# Reshaping a nanobody against a bacterial ASCH domain protein

The starting design is a 121-residue nanobody, modelled against a bacterial ASCH domain-containing protein. Nothing here is measured in a lab: both the structures and the effects of replacements are computer predictions.

Target sequence: MNQAQIEDYWQSYLTMVAGGNSSSDEQYDAEPFGDNLQLADELGKLVLVGVKTATCSALWEWEAEGSPLPEVGLKTIVLDGKNKPLCIIETTEVKIRAFREVDAQFAYDEGEGDRSLDAWRTAHWEYFSRVLPLIGKEPTSDMPLVCERFRVVYK

Starting nanobody: EVQLVESGGGLVKPGGSLRLSCAASGFTISSYNMAWFRQAPGKEREFVSAITRSGSTYYVDSVKGRFTISRDNAKNSLYLQMNSLRAEDTAVYYCAAVKVIPRMGYVRFYWGQGTLVTVSS

A model of the two together, with the target as the first chain:
Amino acid sequence: MNQAQIEDYWQSYLTMVAGGNSSSDEQYDAEPFGDNLQLADELGKLVLVGVKTATCSALWEWEAEGSPLPEVGLKTIVLDGKNKPLCIIETTEVKIRAFREVDAQFAYDEGEGDRSLDAWRTAHWEYFSRVLPLIGKEPTSDMPLVCERFRVVYK
Amino acid sequence: EVQLVESGGGLVKPGGSLRLSCAASGFTISSYNMAWFRQAPGKEREFVSAITRSGSTYYVDSVKGRFTISRDNAKNSLYLQMNSLRAEDTAVYYCAAVKVIPRMGYVRFYWGQGTLVTVSS
Repeated sequence: MNQAQIEDYWQSYLTMVAGGNSSSDEQYDAEPFGDNLQLADELGKLVLVGVKTATCSALWEWEAEGSPLPEVGLKTIVLDGKNKPLCIIETTEVKIRAFREVDAQFAYDEGEGDRSLDAWRTAHWEYFSRVLPLIGKEPTSDMPLVCERFRVVYK
Repeated sequence: EVQLVESGGGLVKPGGSLRLSCAASGFTISSYNMAWFRQAPGKEREFVSAITRSGSTYYVDSVKGRFTISRDNAKNSLYLQMNSLRAEDTAVYYCAAVKVIPRMGYVRFYWGQGTLVTVSS
């Protein structure tokens, strides 16, 4: 991970927002989307062009990590498959919903595949079937998902 | 260089006990969820037990009450105490370190090379 390049990118954002007068102690995340290099490039592009404006995760993943849930206002530098910065997103909504309760609009806003609810359910069940056993869980239709919406704030 | 090295496998009679160890190098396990998996001949690798970063423990039903997972972050090591062993516990046991980045759909993991446990009379 190229930490110096990521920090330089964050500083350029702070300069743009403040017009040269910024707070340097704001925290940010920096990560690629997806679980491989090709997917990181594909999903990152969808975020960059505004097709992907939502993401979700299982609450059980947060519990296993012992990490606080994301909050509105969180800034994230989206990285490509080579860990280079693409854009900055800001979390605008966080809601917890069961897997079965995710609706067609949220699936569409995740921007993946054909953007249909059926494709969303198939792909996400497959993902959680790979990930959740690694932390001692199995996917269920009732499993709680942390559903985020976000917007691009810097390119 | 990142490594997970298992030890403590061997041959044991039914009803016996073994303690598996997994030593990590090149990274600190405190940042990872840790797990044991096993693979019997001709079968897919299956989950046995996990201990999360937050300290919660999980077990597949067939080993509950017999196996105990623990971690020692100061020694950078993971353990599996296996009691009341049965023939069906015969497998290669693998240590795994798993980091999940929930919001990004991102999983990083490392596997050990495995240690053989054989339970037979």

Numbering is sequential along each chain, with no antibody scheme. Residues belong to the nanobody unless marked as the target's.

In CDR3, Arg103 forms salt bridges with target Asp29 and Glu148, Pro102 rests on target Glu61 and Trp62, and residues 104 to 106 follow the target loop from Pro32 to Asp35. In CDR2, Arg53 pairs with target Glu65. Framework Phe37 and CDR3 Val98 meet Leu134 on a target helix.

Each candidate is made from the best design so far, called the parent, and compared with it.

## Ser54 to Asn and Pro102 to Lys

The thing to know about Ser54 to Asn with Pro102 to Lys is that it greatly weakens the predicted interaction. In the parent, Ser54 hydrogen-bonds to the backbone of target Glu63, and Pro102 lies against target Trp62. The candidate has no reliable pose. Losing proline's rigidity may matter, but the two effects cannot be separated.

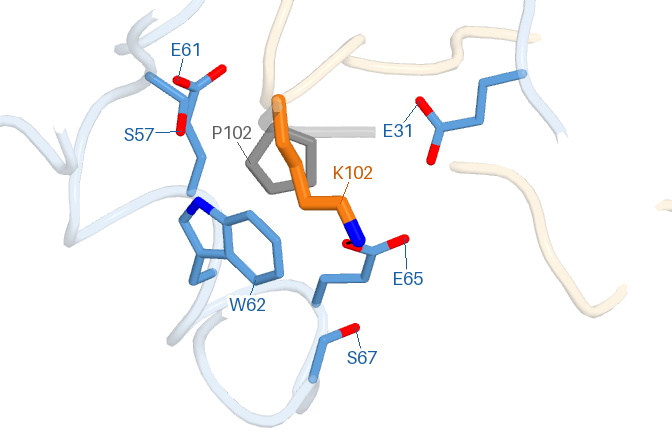
Pro102 to Lys near target Glu61 and Trp62, with the old side chain gray, the new one orange and target residues blue. Throughout, dashed lines are the polar contacts of just the one model drawn; the text follows the consensus of the predictions, so the two can differ.

## Ile101 to Leu and Tyr106 to Arg

This mutant carries Ile101 to Leu and Tyr106 to Arg; predicted binding is diminished. Ile101 originally touches target Glu31, and Tyr106 covers target Pro32 and Gly34. The new contacts are uncertain. A flexible, charged chain may fit that loop less well than a ring, though Leu101 could also be responsible.

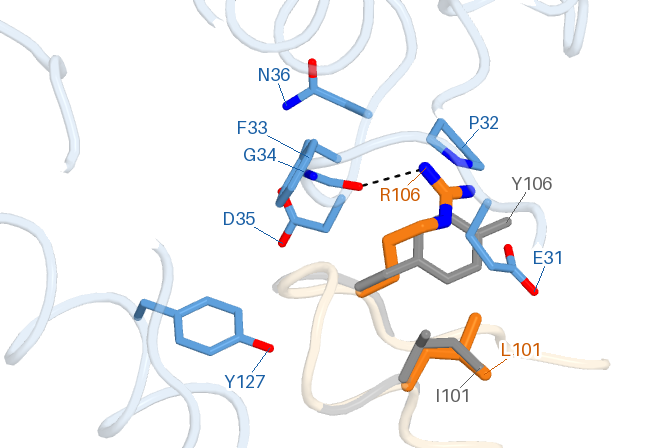
Ile101 to Leu and Tyr106 to Arg beside target Glu31, Pro32 and Gly34.

## Ser54 to Leu and Tyr106 to Phe

With Ser54 to Leu and Tyr106 to Phe, the modelled complex seems more tightly bound. Position 54 trades its hydrogen bond for packing against target Glu65. The ring at 106, now without a hydroxyl, shifts from target Pro32 and Gly34 to Gly34 and Asp35. Better nonpolar packing at either site may outweigh the loss of Val100's backbone hydrogen bond to target Glu65. Both replacements are carried forward.

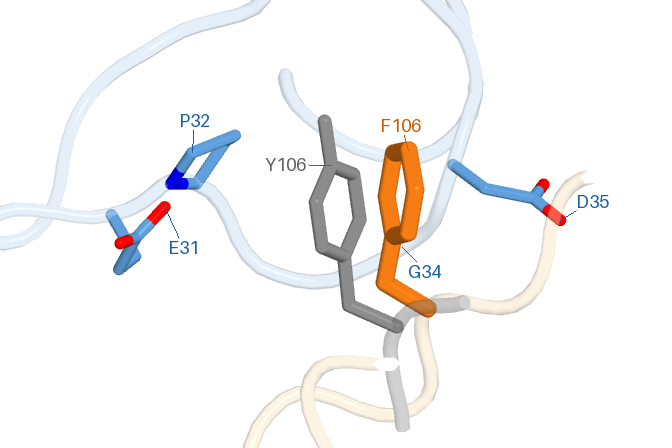
Tyr106 to Phe beside target Pro32, Gly34 and Asp35.

## Thr52 to Tyr

Per the model, Thr52 to Tyr probably impairs recognition of the target. This CDR2 threonine only grazes target Ile135, whereas tyrosine spans target Leu134 to Gly136 and hydrogen-bonds to the backbone of target Pro133. However, Arg53's salt bridge and Leu54's packing with target Glu65 disappear. The bulky ring may gain its contacts by displacing its neighbours.

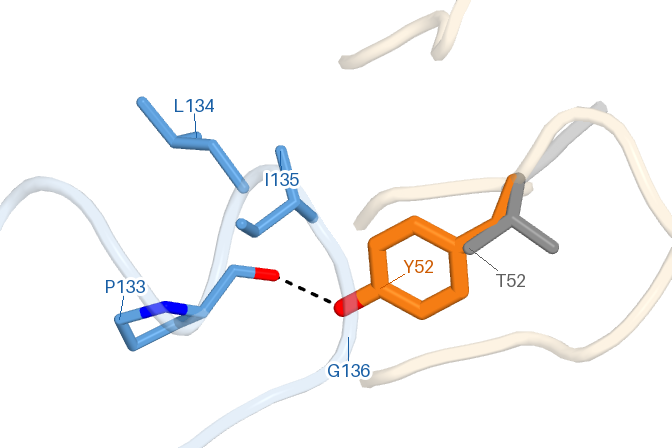
Thr52 to Tyr near target Pro133 to Gly136, with the parent laid onto the new pose.

## Arg103 to Gln and Phe106 to His

Arg103 to Gln with Phe106 to His leaves the predicted interaction essentially alone. Glutamine gives up the salt bridges but still contacts target Trp62 and hydrogen-bonds to target Thr76 and Glu148. His106 retains the ring's loop contacts and adds a hydrogen bond to the backbone of target Pro32. These polar contacts may compensate for the missing charge. The parent stays.

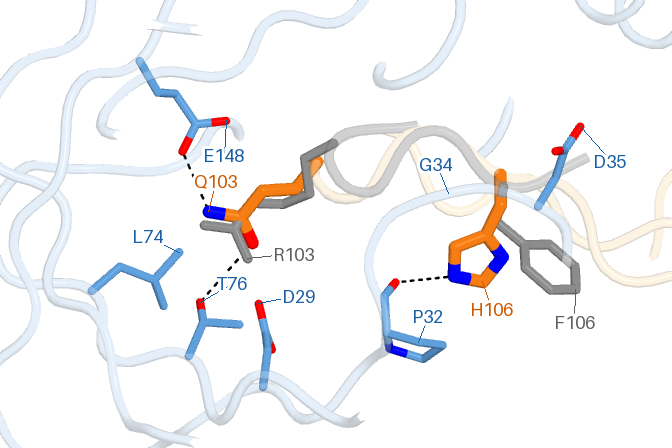
Arg103 to Gln and Phe106 to His among target Asp29, Pro32, Thr76 and Glu148.

## Leu54 to Phe and Arg103 to Gln

In the mutant combining Leu54 to Phe and Arg103 to Gln, predicted binding is sharply diminished. The leucine that meets target Glu65 and the arginine that bridges target Asp29 and Glu148 are both gone, and no dependable pose emerges. Since Gln103 is tolerated alongside His106, suspicion falls on Phe54, although histidine may have masked a cost of glutamine.

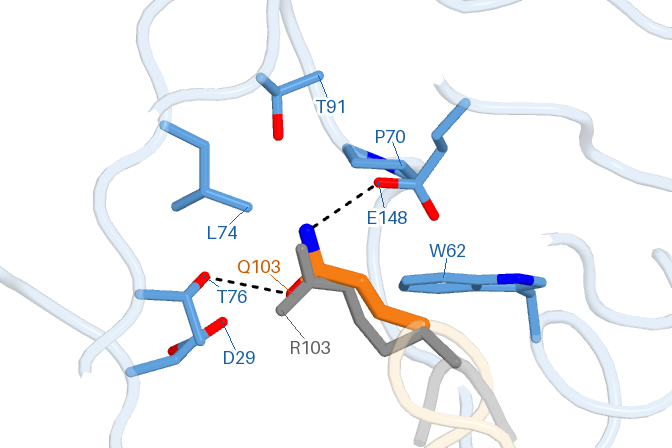
Arg103 to Gln near target Asp29, Trp62, Thr76 and Glu148.

## Tyr58 to Met

With Tyr58 to Met, the modelled complex seems far more loosely bound. The parent's CDR2 tyrosine lies over target Ile135 and Gly136. Methionine's contacts cannot be assigned, but a flat ring plausibly covers the exposed backbone at a glycine better than a flexible chain does.

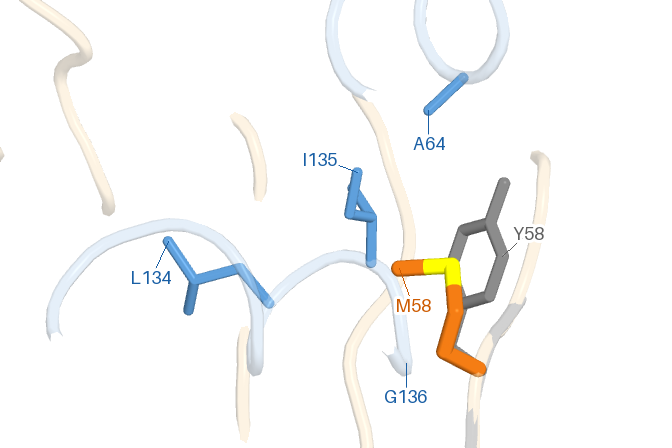
Tyr58 to Met near target Ile135 and Gly136, with the candidate laid onto the parent's pose.

## Val107 to Tyr

The model suggests that Val107 to Tyr impairs recognition. Valine sits against target Tyr127 and Val131. Tyrosine keeps the latter, reaches target Leu134 and hydrogen-bonds to target Glu61. Meanwhile Val98 loses target Leu134 and Arg53 loses its salt bridge, so the larger residue may crowd this space between helices.

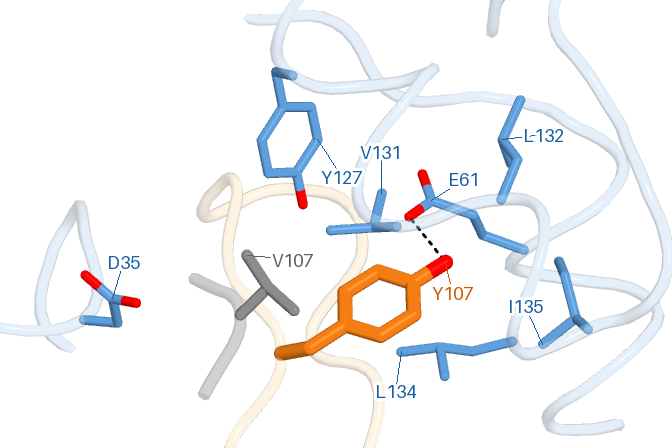
Val107 to Tyr among target Glu61, Tyr127, Val131 and Leu134.

## Arg53 to Phe

The point about Arg53 to Phe is that it greatly weakens the predicted interaction. Arginine pairs with target Glu65 on an acidic stretch of helix. The candidate cannot be placed reliably, but phenylalanine offers neither charge nor side-chain hydrogen bonds, which probably makes it a poor partner there.

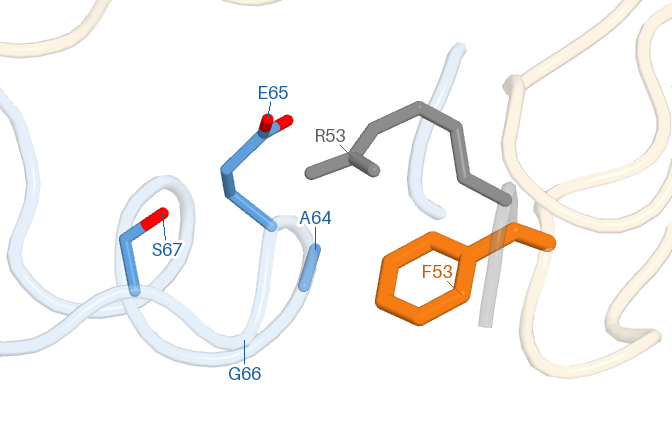
Arg53 to Phe beside target Ala64, Glu65 and Gly66.

## Met104 to His

This mutant carries Met104 to His; predicted binding is much diminished. Methionine lies along target Glu31, Pro32 and Phe33, while its backbone hydrogen-bonds to that of target Gly34. A rigid ring may fit badly here, though without a trustworthy pose this remains a guess.

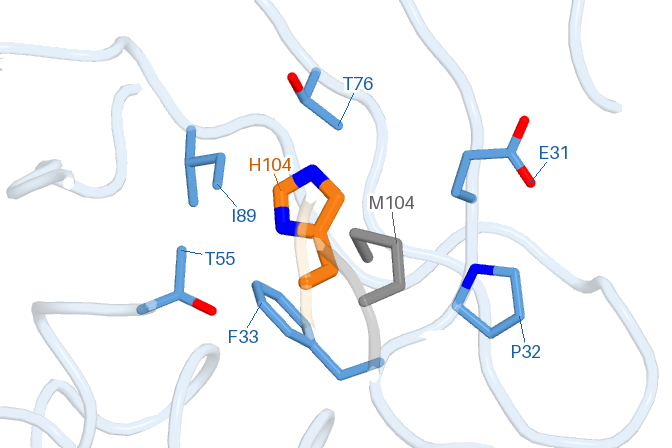
Met104 to His near target Glu31, Pro32 and Phe33.

## Arg103 to Ile and Met104 to Ile

With Arg103 to Ile and Met104 to Ile, the modelled complex seems much looser, and its geometry is unresolved. Isoleucine cannot reproduce Arg103's polar contacts with target Asp29, Thr76 and Glu148. At 104, branching close to the backbone might disturb the bond to target Gly34. Either could explain the result.

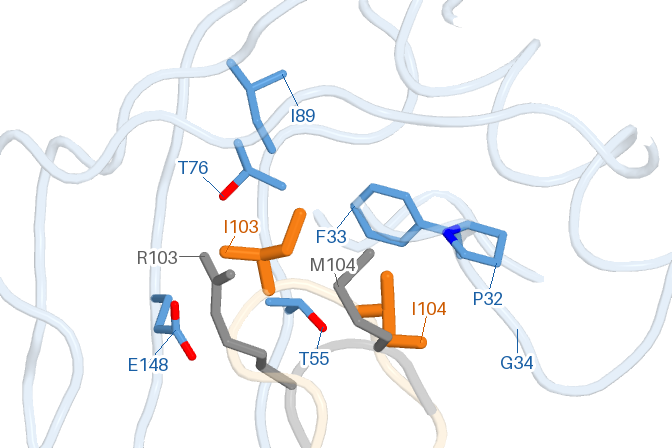
Arg103 to Ile and Met104 to Ile near target Phe33, Gly34, Thr76 and Glu148.

## Met104 to Ser and Phe106 to Ile

Per the model, Met104 to Ser with Phe106 to Ile probably impairs recognition. Serine keeps the backbone bond to target Gly34 and swaps methionine's packing for hydrogen bonds to target Glu31 and Pro32. Ile106 touches only target Pro32, leaving the ring's former place on target Gly34 and Asp35. That lost coverage may be the cost, but this pair cannot establish it.

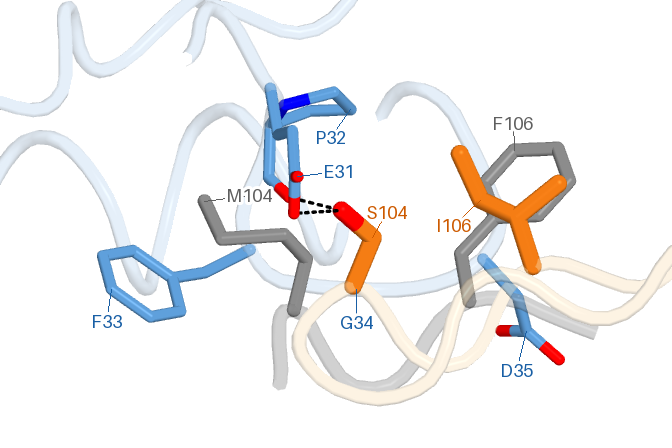
Met104 to Ser and Phe106 to Ile along target Glu31 to Asp35.

## Phe109 to Tyr

The thing to know about Phe109 to Tyr is that it leaves the predicted interaction about the same. This CDR3 position goes from brushing target Arg130 and Leu134 to resting on the latter, while CDR2 both gains and loses contacts. It appears to be a peripheral site that accepts either ring. The parent keeps phenylalanine.

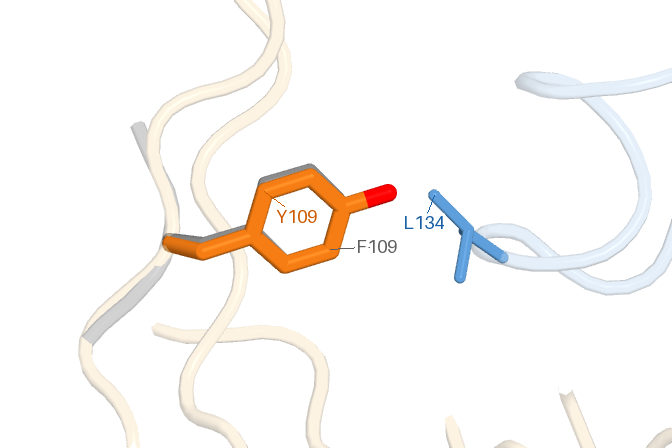
Phe109 to Tyr beside target Leu134, with the parent laid onto the new pose.

## Thr52 to Ser

In the Thr52 to Ser mutant, predicted binding is enhanced. Serine settles against target Ile135, which threonine hardly reaches. Ser56 now meets target Gly136, Tyr58 gains target Pro133, and Arg53 exchanges its salt bridge for a hydrogen bond to the backbone of target Ala64. Removing a methyl group may let CDR2 sit closer, consistent with tyrosine's poorer showing here. This candidate becomes the parent.

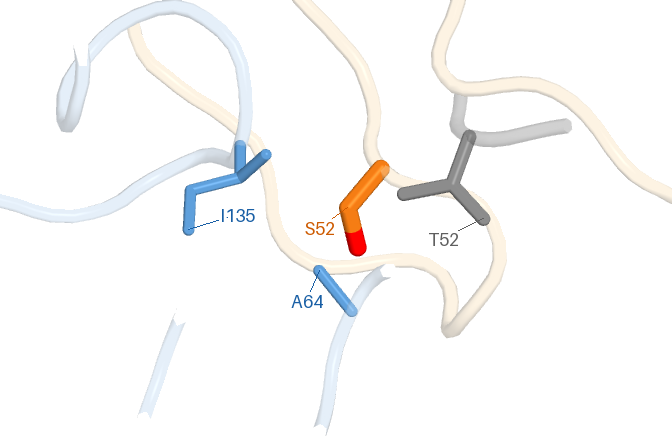
Thr52 to Ser near target Ala64 and Ile135.

## Met104 to Ser

With Met104 to Ser alone, the modelled complex seems more tightly bound. Serine gives up packing on target Pro32 and Phe33, keeps the contacts with target Glu31 and Gly34, and hydrogen-bonds to the backbone of target Pro32. A small polar group appears to suit this exposed backbone. The result also points to Ile106 as the liability in the earlier pair, although the parents differ at 52. Ser104 is carried forward.

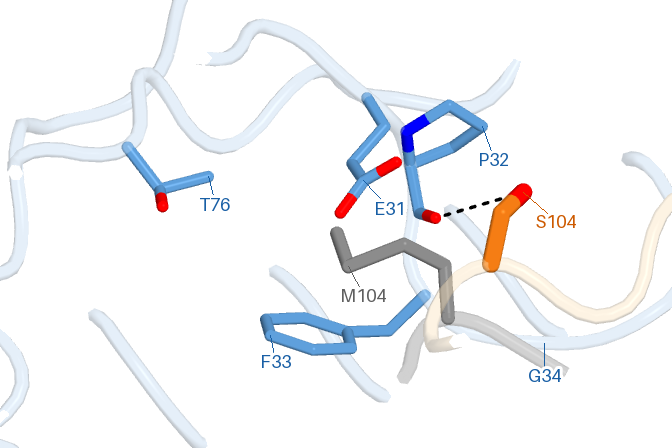
Met104 to Ser beside target Glu31, Pro32, Phe33 and Gly34.

## Val100 to Leu

Per the model, Val100 to Leu probably leaves recognition intact. Both residues contact target Glu61, Glu65, Val131 and Ile135, and both hydrogen-bond through their backbone to target Glu65. The extra carbon seems to fit without adding anything useful, so valine stays.

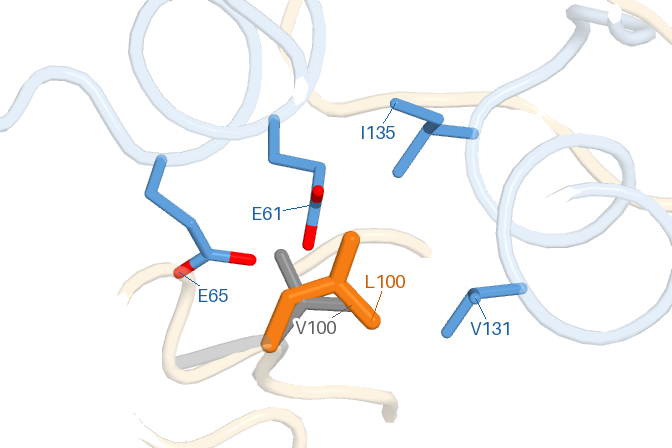
Val100 to Leu among target Glu61, Glu65, Val131 and Ile135.

## The resulting design

The best design carries Thr52 to Ser, Ser54 to Leu, Met104 to Ser and Tyr106 to Phe. It is predicted to bind far better than the start, with a confidently modelled interface.

Final nanobody: EVQLVESGGGLVKPGGSLRLSCAASGFTISSYNMAWFRQAPGKEREFVSAISRLGSTYYVDSVKGRFTISRDNAKNSLYLQMNSLRAEDTAVYYCAAVKVIPRSGFVRFYWGQGTLVTVSS

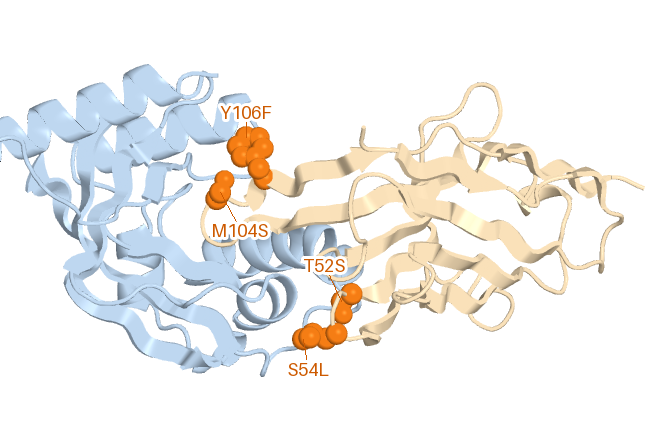
The whole final complex, with the target pale blue, the nanobody pale orange and side chains that differ from the start as orange spheres.

## What this target wants from a binder

Along the target loop around Gly34, the predictions favor a small hydrogen-bonding residue at 104 and a ring at 106. Position 103 needs to complement target Thr76 and Glu148. Arginine does so, while glutamine holds up only in the candidate that also has His106.

In CDR2, the predictions favor a small serine at 52, arginine at 53 and an aromatic tyrosine at 58. Leucine suits 54, though its benefit is not separated from that of Phe106. Phe37, Phe47, Val98 and Val107 supply a nonpolar surface around target Leu134, and positions 100 and 109 tolerate the conservative replacements tried.

The predictions argue against bulky rings at 52, 104 and 107, a nonpolar ring at 53, and a flexible chain at 58. New contacts at one position appear to help only when the rest of the interface can accommodate them.